A binder at this site had to satisfy charged and nonpolar groups lying side by side: glutamates stood among alanines, histidines and a proline, on a surface formed by helices, a loop and a short strand. The target was an AMP-binding enzyme C-terminal domain-containing protein from Acinetobacter Taxon 24D, possibly represented by just one domain, and the binder was a nanobody. All structures and substitution effects described here came from computational prediction, and none was measured.

Target sequence: MYPNEIEAILAEHPDVIEAAVIGIPDEHTEESLKAFITSSNPNLSSDHMIKHCKENLTAYKVPKFIEILNGLPKSTVGKILQTELRQRE

Starting nanobody sequence: QVQLVESGGGLVQAGGSLRLSCVVSGSVSRRNAMGWYRQAPGKQRELVAAITSRGKTFYVDSVKGRFTISKDNAKKTVYLQMNSLKPEDTADYFCNLKQIGGGFKFVWGQGTQVTVSS

Backbone model:
């Protein structure tokens, strides 16, 4: 439910080309959120994107981690493969 | 299908002002971002300013305080007000639409030339 909203906020940043948000296990109580993005700006950092999220989302929706990749895994029809992103964890 | 048409470019002396317009035709996703990019001869296309459907704005440092991006949802138009123009602002200016939802789709306009003489 939250992943689509968070992905949309990430995509609003002009340097973001693609974004995907997944839940990852949290050692305390609940799933934590991790975002994966690709960027047109090699100088964009995870800290820039966390700040962007904090400015645009309520605190509990801000991803705990943001990873910047060269590309996101996709199916033959171009859908981002969340299962492959989960396997990175 | 969505199309973008820019206007308002031209020749202006340094220190002058221009207002660029970008009219959107077609249906646009509720979540989107629109922006202005520019490309000078021999250079890569670069972001100038962007505005989201929620009204959040972004500017490249070199235009902060001089350029203002805005939109009129009723007219389906995005504007770039360019004040205190400098010769280094000379470029082709392109409107861009990023549609957000189910995947990202980008649409570009044809461009409008801005020439700033000293």
């Amino acid at each position: 439910m939250y992943p689509n909203e968070i992905e949309a906020i990430l995509a609003e940043h002009p340097d973001v080309i693609e974004a995907a948000v997944i839940g990852i296990p949290d050692e305390h109580t609940e799933e934590s959120l991790k975002a994966f993005i690709t960027s047109s700006n090699p100088n964009l950092s995870s800290d820039h994107m966390i700040k962007h999220c904090k400015e645009n989302l309520t605190a509990y929706k801000v991803p705990k981690f943001i990873e910047i990749l060269n590309g996101l895994p996709k199916s033959t029809v171009g859908k981002i493969l969340q299962t492959e992103l989960r396997q990175r964890e | 299908q969505v199309q973008l048409v820019e206007s308002g470019g031209g020749l202006v002396q340094a220190g002058g002002s221009l207002r660029l317009s970008c009219v959107v035709s077609g249906s646009v996703s509720r979540r989107n971002a629109m922006g202005w990019y520019r490309q000078a001869p021999g250079k890569q296309r670069e972001l100038v300013a962007a505005i989201t459907s929620r009204g959040k704005t972004f500017y490249v440092d070199s235009v902060k305080g001089r350029f203002t991006i805005s939109k009129d949802n009723a007219k389906k138009t995005v504007y770039l007000q360019m004040n205190s123009l400098k010769p280094e602002d000379t470029a082709d200016y392109f409107c861009n639409l990023k549609q957000i939802g189910g995947g990202f789709k980008f649409v570009w306009g044809q461009g409008t030339q801005v020439t700033v003489s000293s």

Residues were numbered sequentially along each chain, without an antibody numbering scheme. In the starting model, the binder's Arg31, Thr52, Arg54 and Ile100 surrounded the target's helical Glu12. The binder's Leu47, Ala50 and Phe58 lay against target Pro14, while its Lys98 hydrogen-bonded to the backbone of target Ala11, His13 and Val16. Each variant was built on the running best, initially this starting design, and compared with it.

## Variant 1: position 52

The first substitution was threonine 52 to isoleucine, in CDR2, where the threonine rested against target Glu12. Predicted binding was weaker, and the variant was set aside. No reliable binding arrangement emerged. Isoleucine keeps threonine's branched shape but is larger and lacks the hydroxyl, and the added bulk may have been hard to fit beside the glutamate.

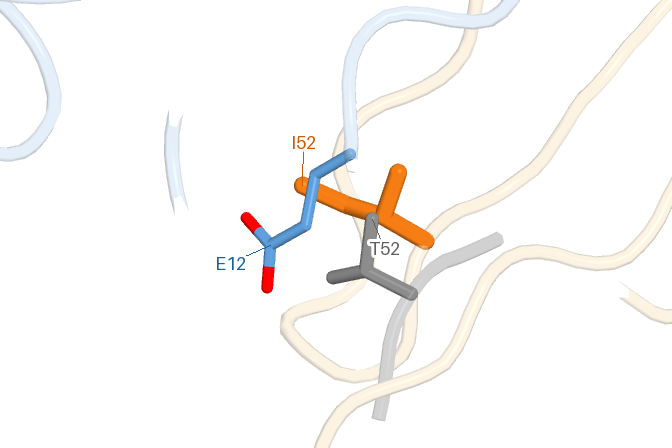
Threonine 52 to isoleucine beside target Glu12, with the old side chain in gray, the new one in orange and target residues in blue. These views use one predicted model apiece and draw its polar contacts as dashes; the text follows the consensus of the predictions, so the two can differ.

## Variant 2: position 100

In CDR3, isoleucine 100 lay across Ala8, Ala11 and Glu12 of the target helix. Changing it to methionine was predicted to be damaging, and the model could not place the binder with confidence. Both residues are hydrophobic, so shape was the likelier cause: a compact, branched side chain may have covered the two alanines better than a long, flexible one.

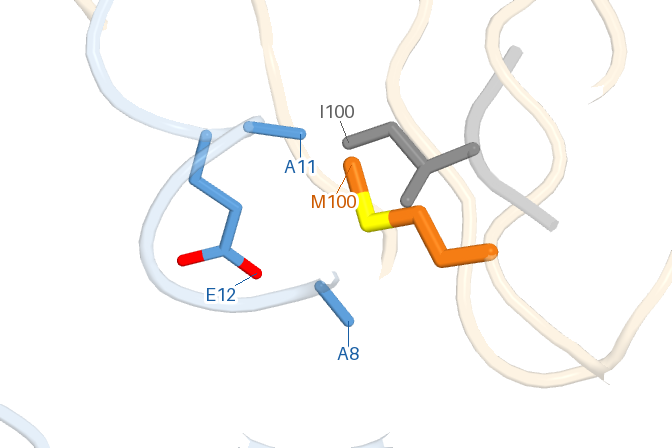
Isoleucine 100 to methionine, with target Ala8, Ala11 and Glu12.

## Variant 3: position 31

Arginine 31 to glycine altered a CDR1 residue that touched target Ala8 and formed a salt bridge with Glu12. This variant had weaker predicted binding than the starting design, and its orientation on the target was uncertain. Glycine can supply neither the charge pairing nor the packing, and it may also have loosened the loop.

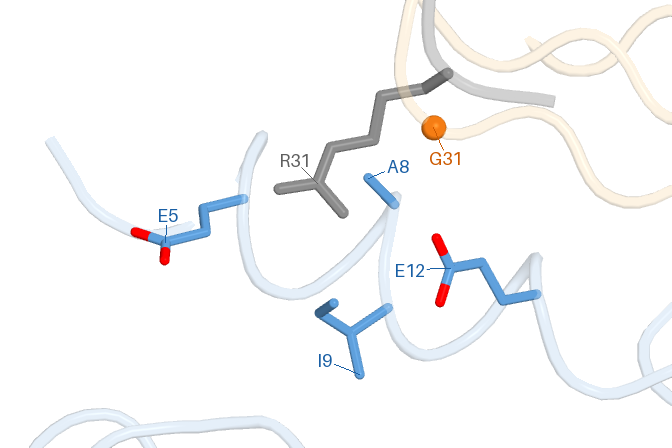
Arginine 31 to glycine, with target Glu5, Ala8, Ile9 and Glu12.

## Variant 4: positions 58 and 100

Phenylalanine 58 to leucine was combined with isoleucine 100 to serine. The CDR2 phenylalanine had contacted target His13, Pro14 and His52, and the isoleucine had covered Ala8, Ala11 and Glu12. Together the substitutions were predicted to be damaging, so the starting design remained the running best. No dependable complex was obtained. Reduced nonpolar surface at two points was a plausible cause, but the effects could not be separated.

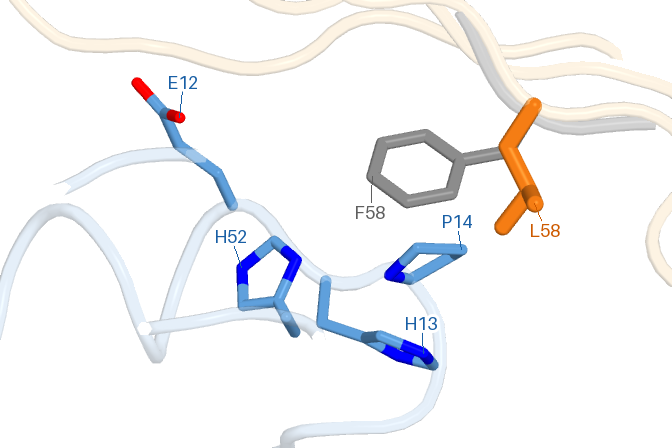
Phenylalanine 58 to leucine, with the variant overlaid on the earlier design's pose and target Glu12, His13, Pro14 and His52 drawn.

## Variant 5: position 52

Threonine 52, the CDR2 residue against target Glu12, was changed to valine. Predicted binding was stronger, and this variant became the running best. Val52 kept the contact with Glu12, and the binder's Arg54 now packed against that glutamate in addition to pairing with its charge. Valine is nearly the size of threonine, with a methyl in place of the hydroxyl. Taken with the isoleucine result, this suggested a tight space suited to a small nonpolar group against the glutamate's hydrocarbon stem.

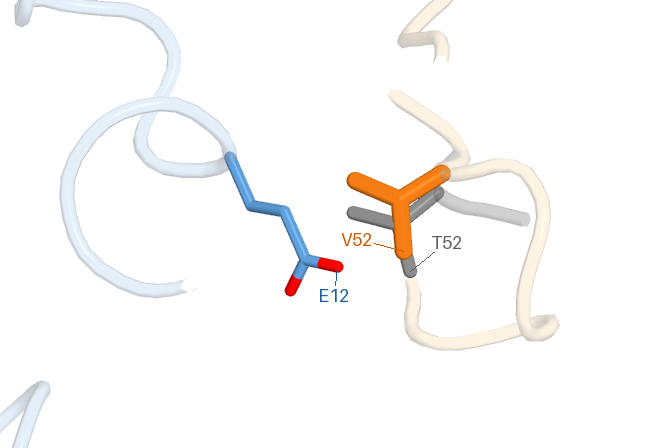
Threonine 52 to valine, with target Glu12.

## Variant 6: position 54

Arginine 54 to tyrosine replaced a CDR2 side chain that leaned on target Glu12, formed a salt bridge with it and hydrogen-bonded to target Asn56. Predicted binding was much weaker than for the Val52 design, with no well-defined docking. The positive charge was gone, but the rigid ring might equally have been a poor fit in the space it inherited.

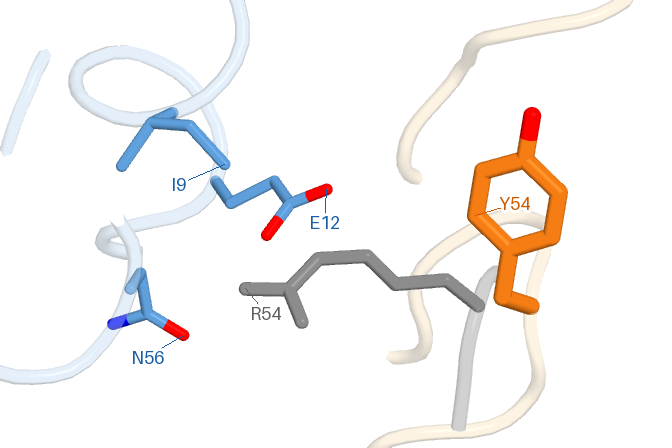
Arginine 54 to tyrosine, with target Ile9, Glu12 and Asn56.

## Variant 7: position 58

Phenylalanine 58 to leucine was next made alone, at the binder's contact with target His13, Pro14 and His52. The substitution was predicted to be severely damaging, and the binder's placement became unreliable. Hydrophobicity alone was apparently insufficient. Flat aromatic rings pack well against proline and histidine, and leucine offers no such face.

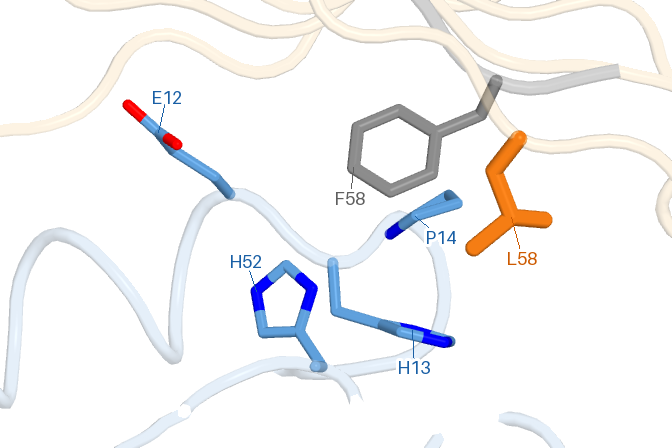
Phenylalanine 58 to leucine, with target Glu12, His13, Pro14 and His52.

## Variant 8: position 54

Arginine 54, partner to target Glu12 and Asn56, was changed to lysine. Although the charge was conserved, predicted binding was far weaker, and no credible pose was found. A positive charge was therefore not enough here. Lysine's shorter reach and compact amino group may have left that charge poorly positioned between the two target residues.

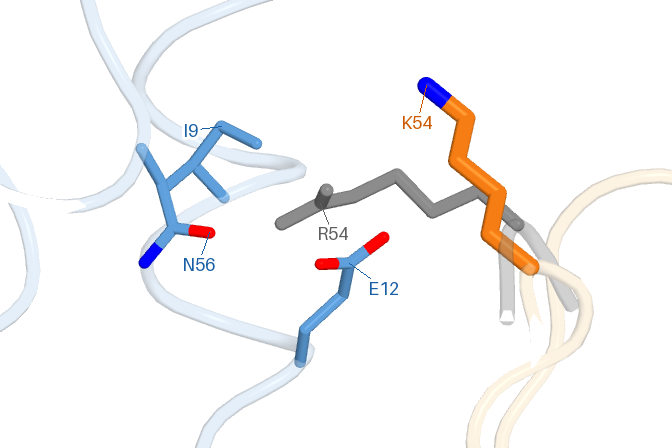
Arginine 54 to lysine, with target Ile9, Glu12 and Asn56.

## Variant 9: position 58

Phenylalanine 58 to tyrosine added a hydroxyl to the ring lying against target His13, Pro14 and His52. The result was weaker predicted binding. Tyr58 still met Pro14 but lost both histidines, and the binder's Phe106 in CDR3 lost a contact it had been making with target Ile17. The ring seemed sufficient to preserve the proline contact, while accommodating the hydroxyl may have shifted the binder.

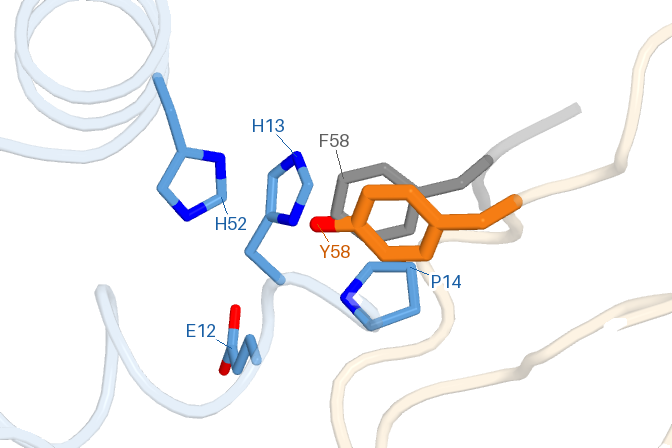
Phenylalanine 58 to tyrosine, with target Glu12, His13, Pro14 and His52.

## Variant 10: position 58

The same phenylalanine, with its contacts to target Pro14 and the two histidines, was changed to aspartate. This was predicted to be highly damaging, and the Val52 design remained the running best. The model gave no trustworthy arrangement. A short, charged side chain probably left the proline uncovered while bringing negative charge toward an already acidic surface.

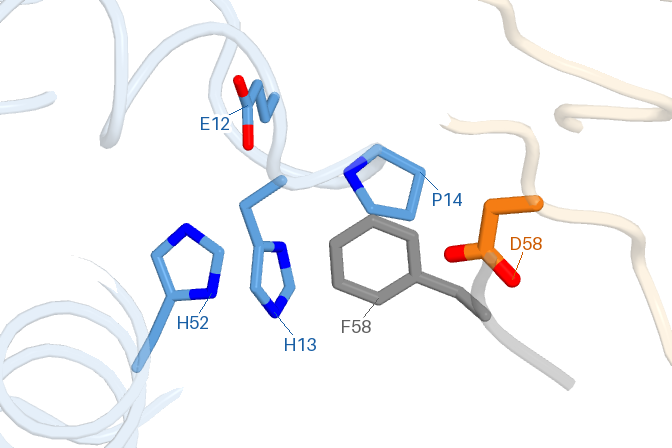
Phenylalanine 58 to aspartate, with target Glu12, His13, Pro14 and His52.

## Variant 11: position 104

Phenylalanine 104 to isoleucine changed a CDR3 residue that, in the running best, touched target Ala11 and the strand residues Ile17 and Glu18. The substitution was predicted to be advantageous and was carried forward with Val52. Ile104 retained Ala11 and Glu18 but no longer reached Ile17, and a hydrogen bond between binder Lys56 and target Asn56 disappeared. These losses did not explain the improvement, though a smaller side chain may have sat more comfortably between helix and strand.

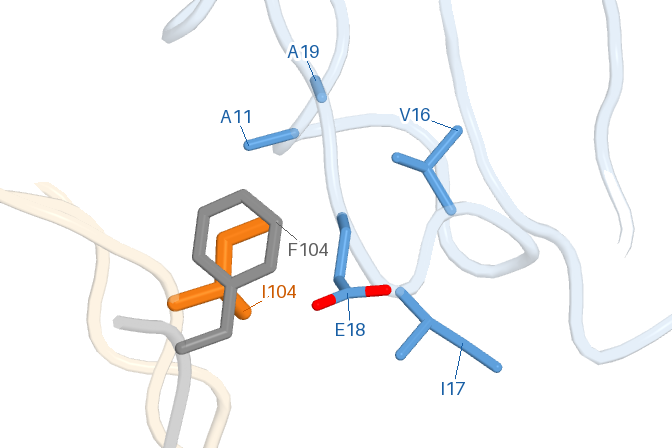
Phenylalanine 104 to isoleucine, with target Ala11, Val16, Ile17, Glu18 and Ala19.

## Variant 12: positions 33 and 34

Alanine 33 to valine and methionine 34 to alanine were introduced together in CDR1, where neither original residue made a consistent target contact. The pair gave stronger predicted binding, and both joined the running best. Val33 now touched target Glu12, and the binder's Arg31 also gained packing against it, while Phe58 lost target His52. Ala34 remained out of contact. Closer enclosure of Glu12 was a plausible explanation, but position 34 usually faces the nanobody core and could have influenced the loop, so neither substitution could be credited alone.

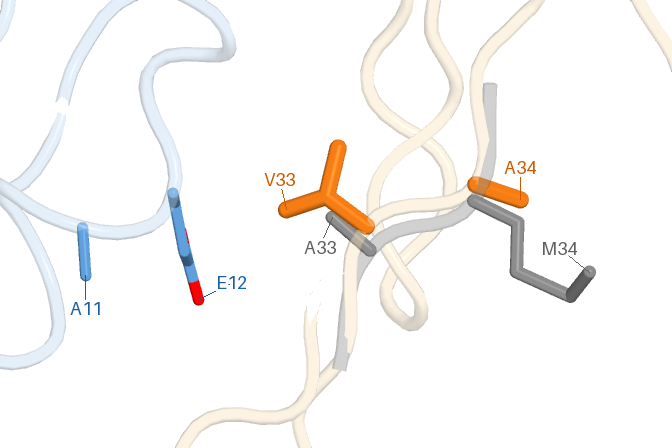
Alanine 33 to valine and methionine 34 to alanine, with target Ala11 and Glu12.

## Variant 13: positions 31 and 106

Arginine 31 to lysine was paired with phenylalanine 106 to tyrosine. The arginine had packed against target Ala8 and Glu12 and formed a salt bridge with the latter; the phenylalanine had touched Ile17. Predicted binding was markedly weaker. Lys31 only grazed Ala8, Tyr106 traded its packing for hydrogen bonds to the backbone of target Val16 and Ile17, and the binder's Ile104 lost Glu18. The new hydrogen bonds apparently did not offset the losses, although the damage could not be assigned to either substitution.

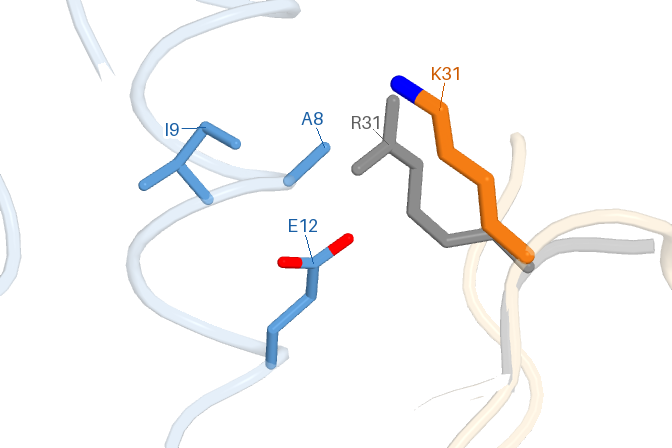
Arginine 31 to lysine, with target Ala8, Ile9 and Glu12.

## Variant 14: position 33

Valine 33 to glycine removed the CDR1 side chain resting on target Glu12, leaving Ala34 in place. The change was predicted to be very damaging. Gly33 made no lasting contact and the binder's Ile104 lost target Glu18, although Phe58 regained target His52. This supported a role for valine in filling the space beside Glu12, but glycine's flexibility may also have contributed.

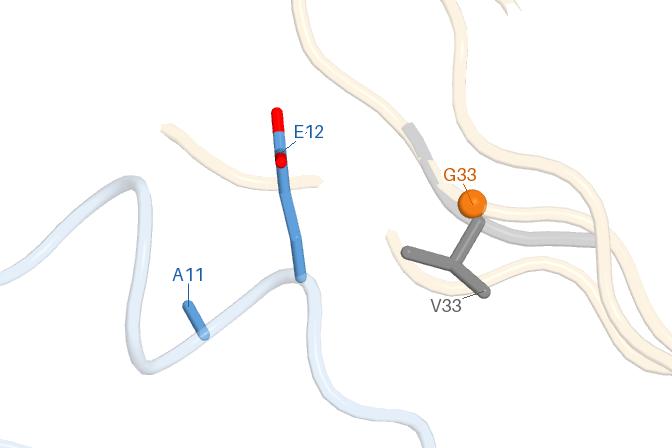
Valine 33 to glycine, with target Ala11 and Glu12.

## Variant 15: position 54

Arginine 54, which still formed a salt bridge with target Glu12 and a hydrogen bond with Asn56, was changed to serine. The substitution was predicted to be tolerated, with about equal predicted binding, and the running best kept its arginine. Ser54 made no persistent target contact, so the arginine's interactions appeared dispensable in this design. Tyrosine and lysine may have introduced unfavorable groups where serine simply stayed clear. Alternatively, the substitutions adopted since those variants may have reduced the reliance on this position.

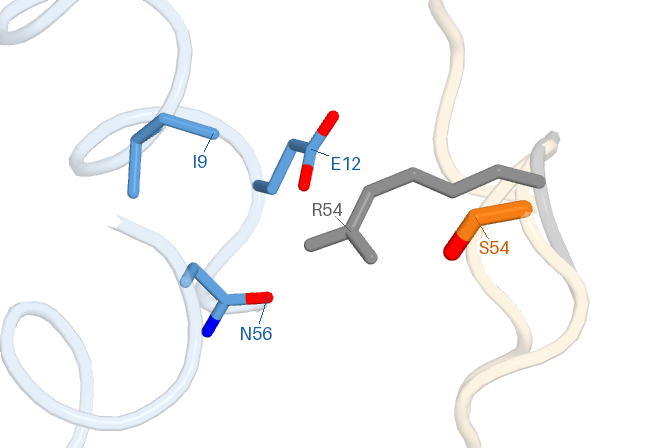
Arginine 54 to serine, with target Ile9, Glu12 and Asn56.

## Variant 16: position 31

Arginine 31 to isoleucine placed a nonpolar residue where the binder had packed against target Ala8 and Glu12 and paired with the glutamate's charge. Much weaker binding was predicted, and the complex could not be modelled with confidence. As the glycine and lysine-containing variants had also suggested, this position probably needed arginine's combination of reach and charge.

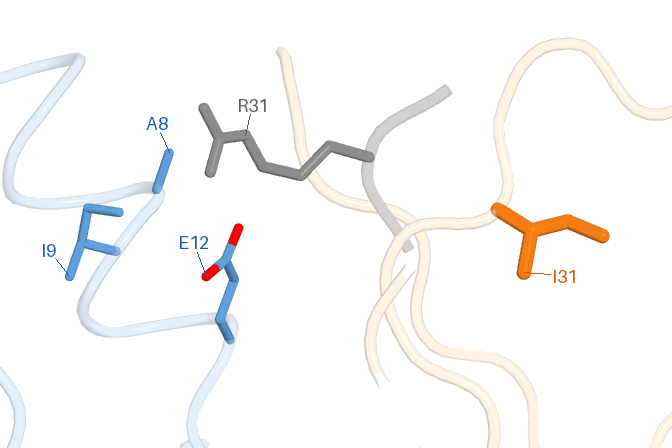
Arginine 31 to isoleucine, with the variant overlaid on the earlier design's pose and target Ala8, Ile9 and Glu12 drawn.

## Final design and site preferences

The best design overall was variant 12, carrying alanine 33 to valine, methionine 34 to alanine, threonine 52 to valine and phenylalanine 104 to isoleucine. Its predicted binding was far stronger than that of the starting nanobody, although confidence in the modelled interface was only moderate.

Final nanobody sequence: QVQLVESGGGLVQAGGSLRLSCVVSGSVSRRNVAGWYRQAPGKQRELVAAIVSRGKTFYVDSVKGRFTISKDNAKKTVYLQMNSLKPEDTADYFCNLKQIGGGIKFVWGQGTQVTVSS

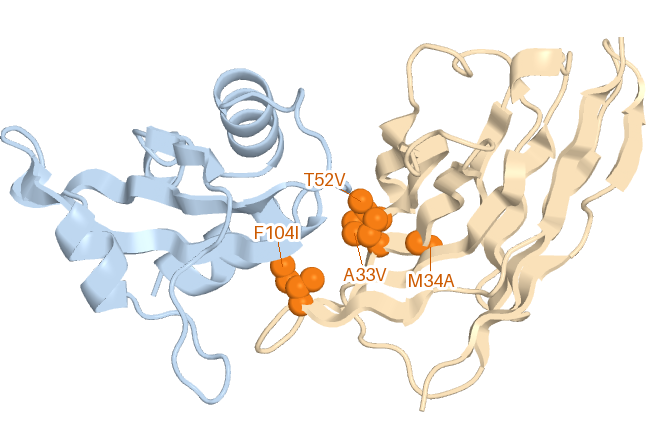
The final complex, with the target in pale blue, the binder in pale orange and side chains that differ from the start as orange spheres.

The predictions favored enclosing target Glu12 with compact nonpolar side chains while pairing its charge with an arginine. On the binder, this meant valines at 33 and 52, arginine at 31, and isoleucine at 100 extending over target Ala8 and Ala11. Phenylalanine was preferred at 58, against target His13 and Pro14, and isoleucine over phenylalanine at 104, against Ala11 and Glu18. Position 54 accepted arginine or, in the final design, serine.

Several other binder contacts were present at both start and finish but were never varied: Leu47 and Ala50 against target Pro14, Lys56 paired with Glu55, and Lys98 bonded to the target backbone. Their importance remained untested, as did that of Phe106 on its own.

The predictions argued against glycine at 31 or 33, isoleucine at 31 or 52, methionine at 100, lysine or tyrosine at 54, and leucine, tyrosine or aspartate at 58. Preserving charge or hydrophobicity was often insufficient, and the modelled site appeared to select just as much for side-chain size and shape.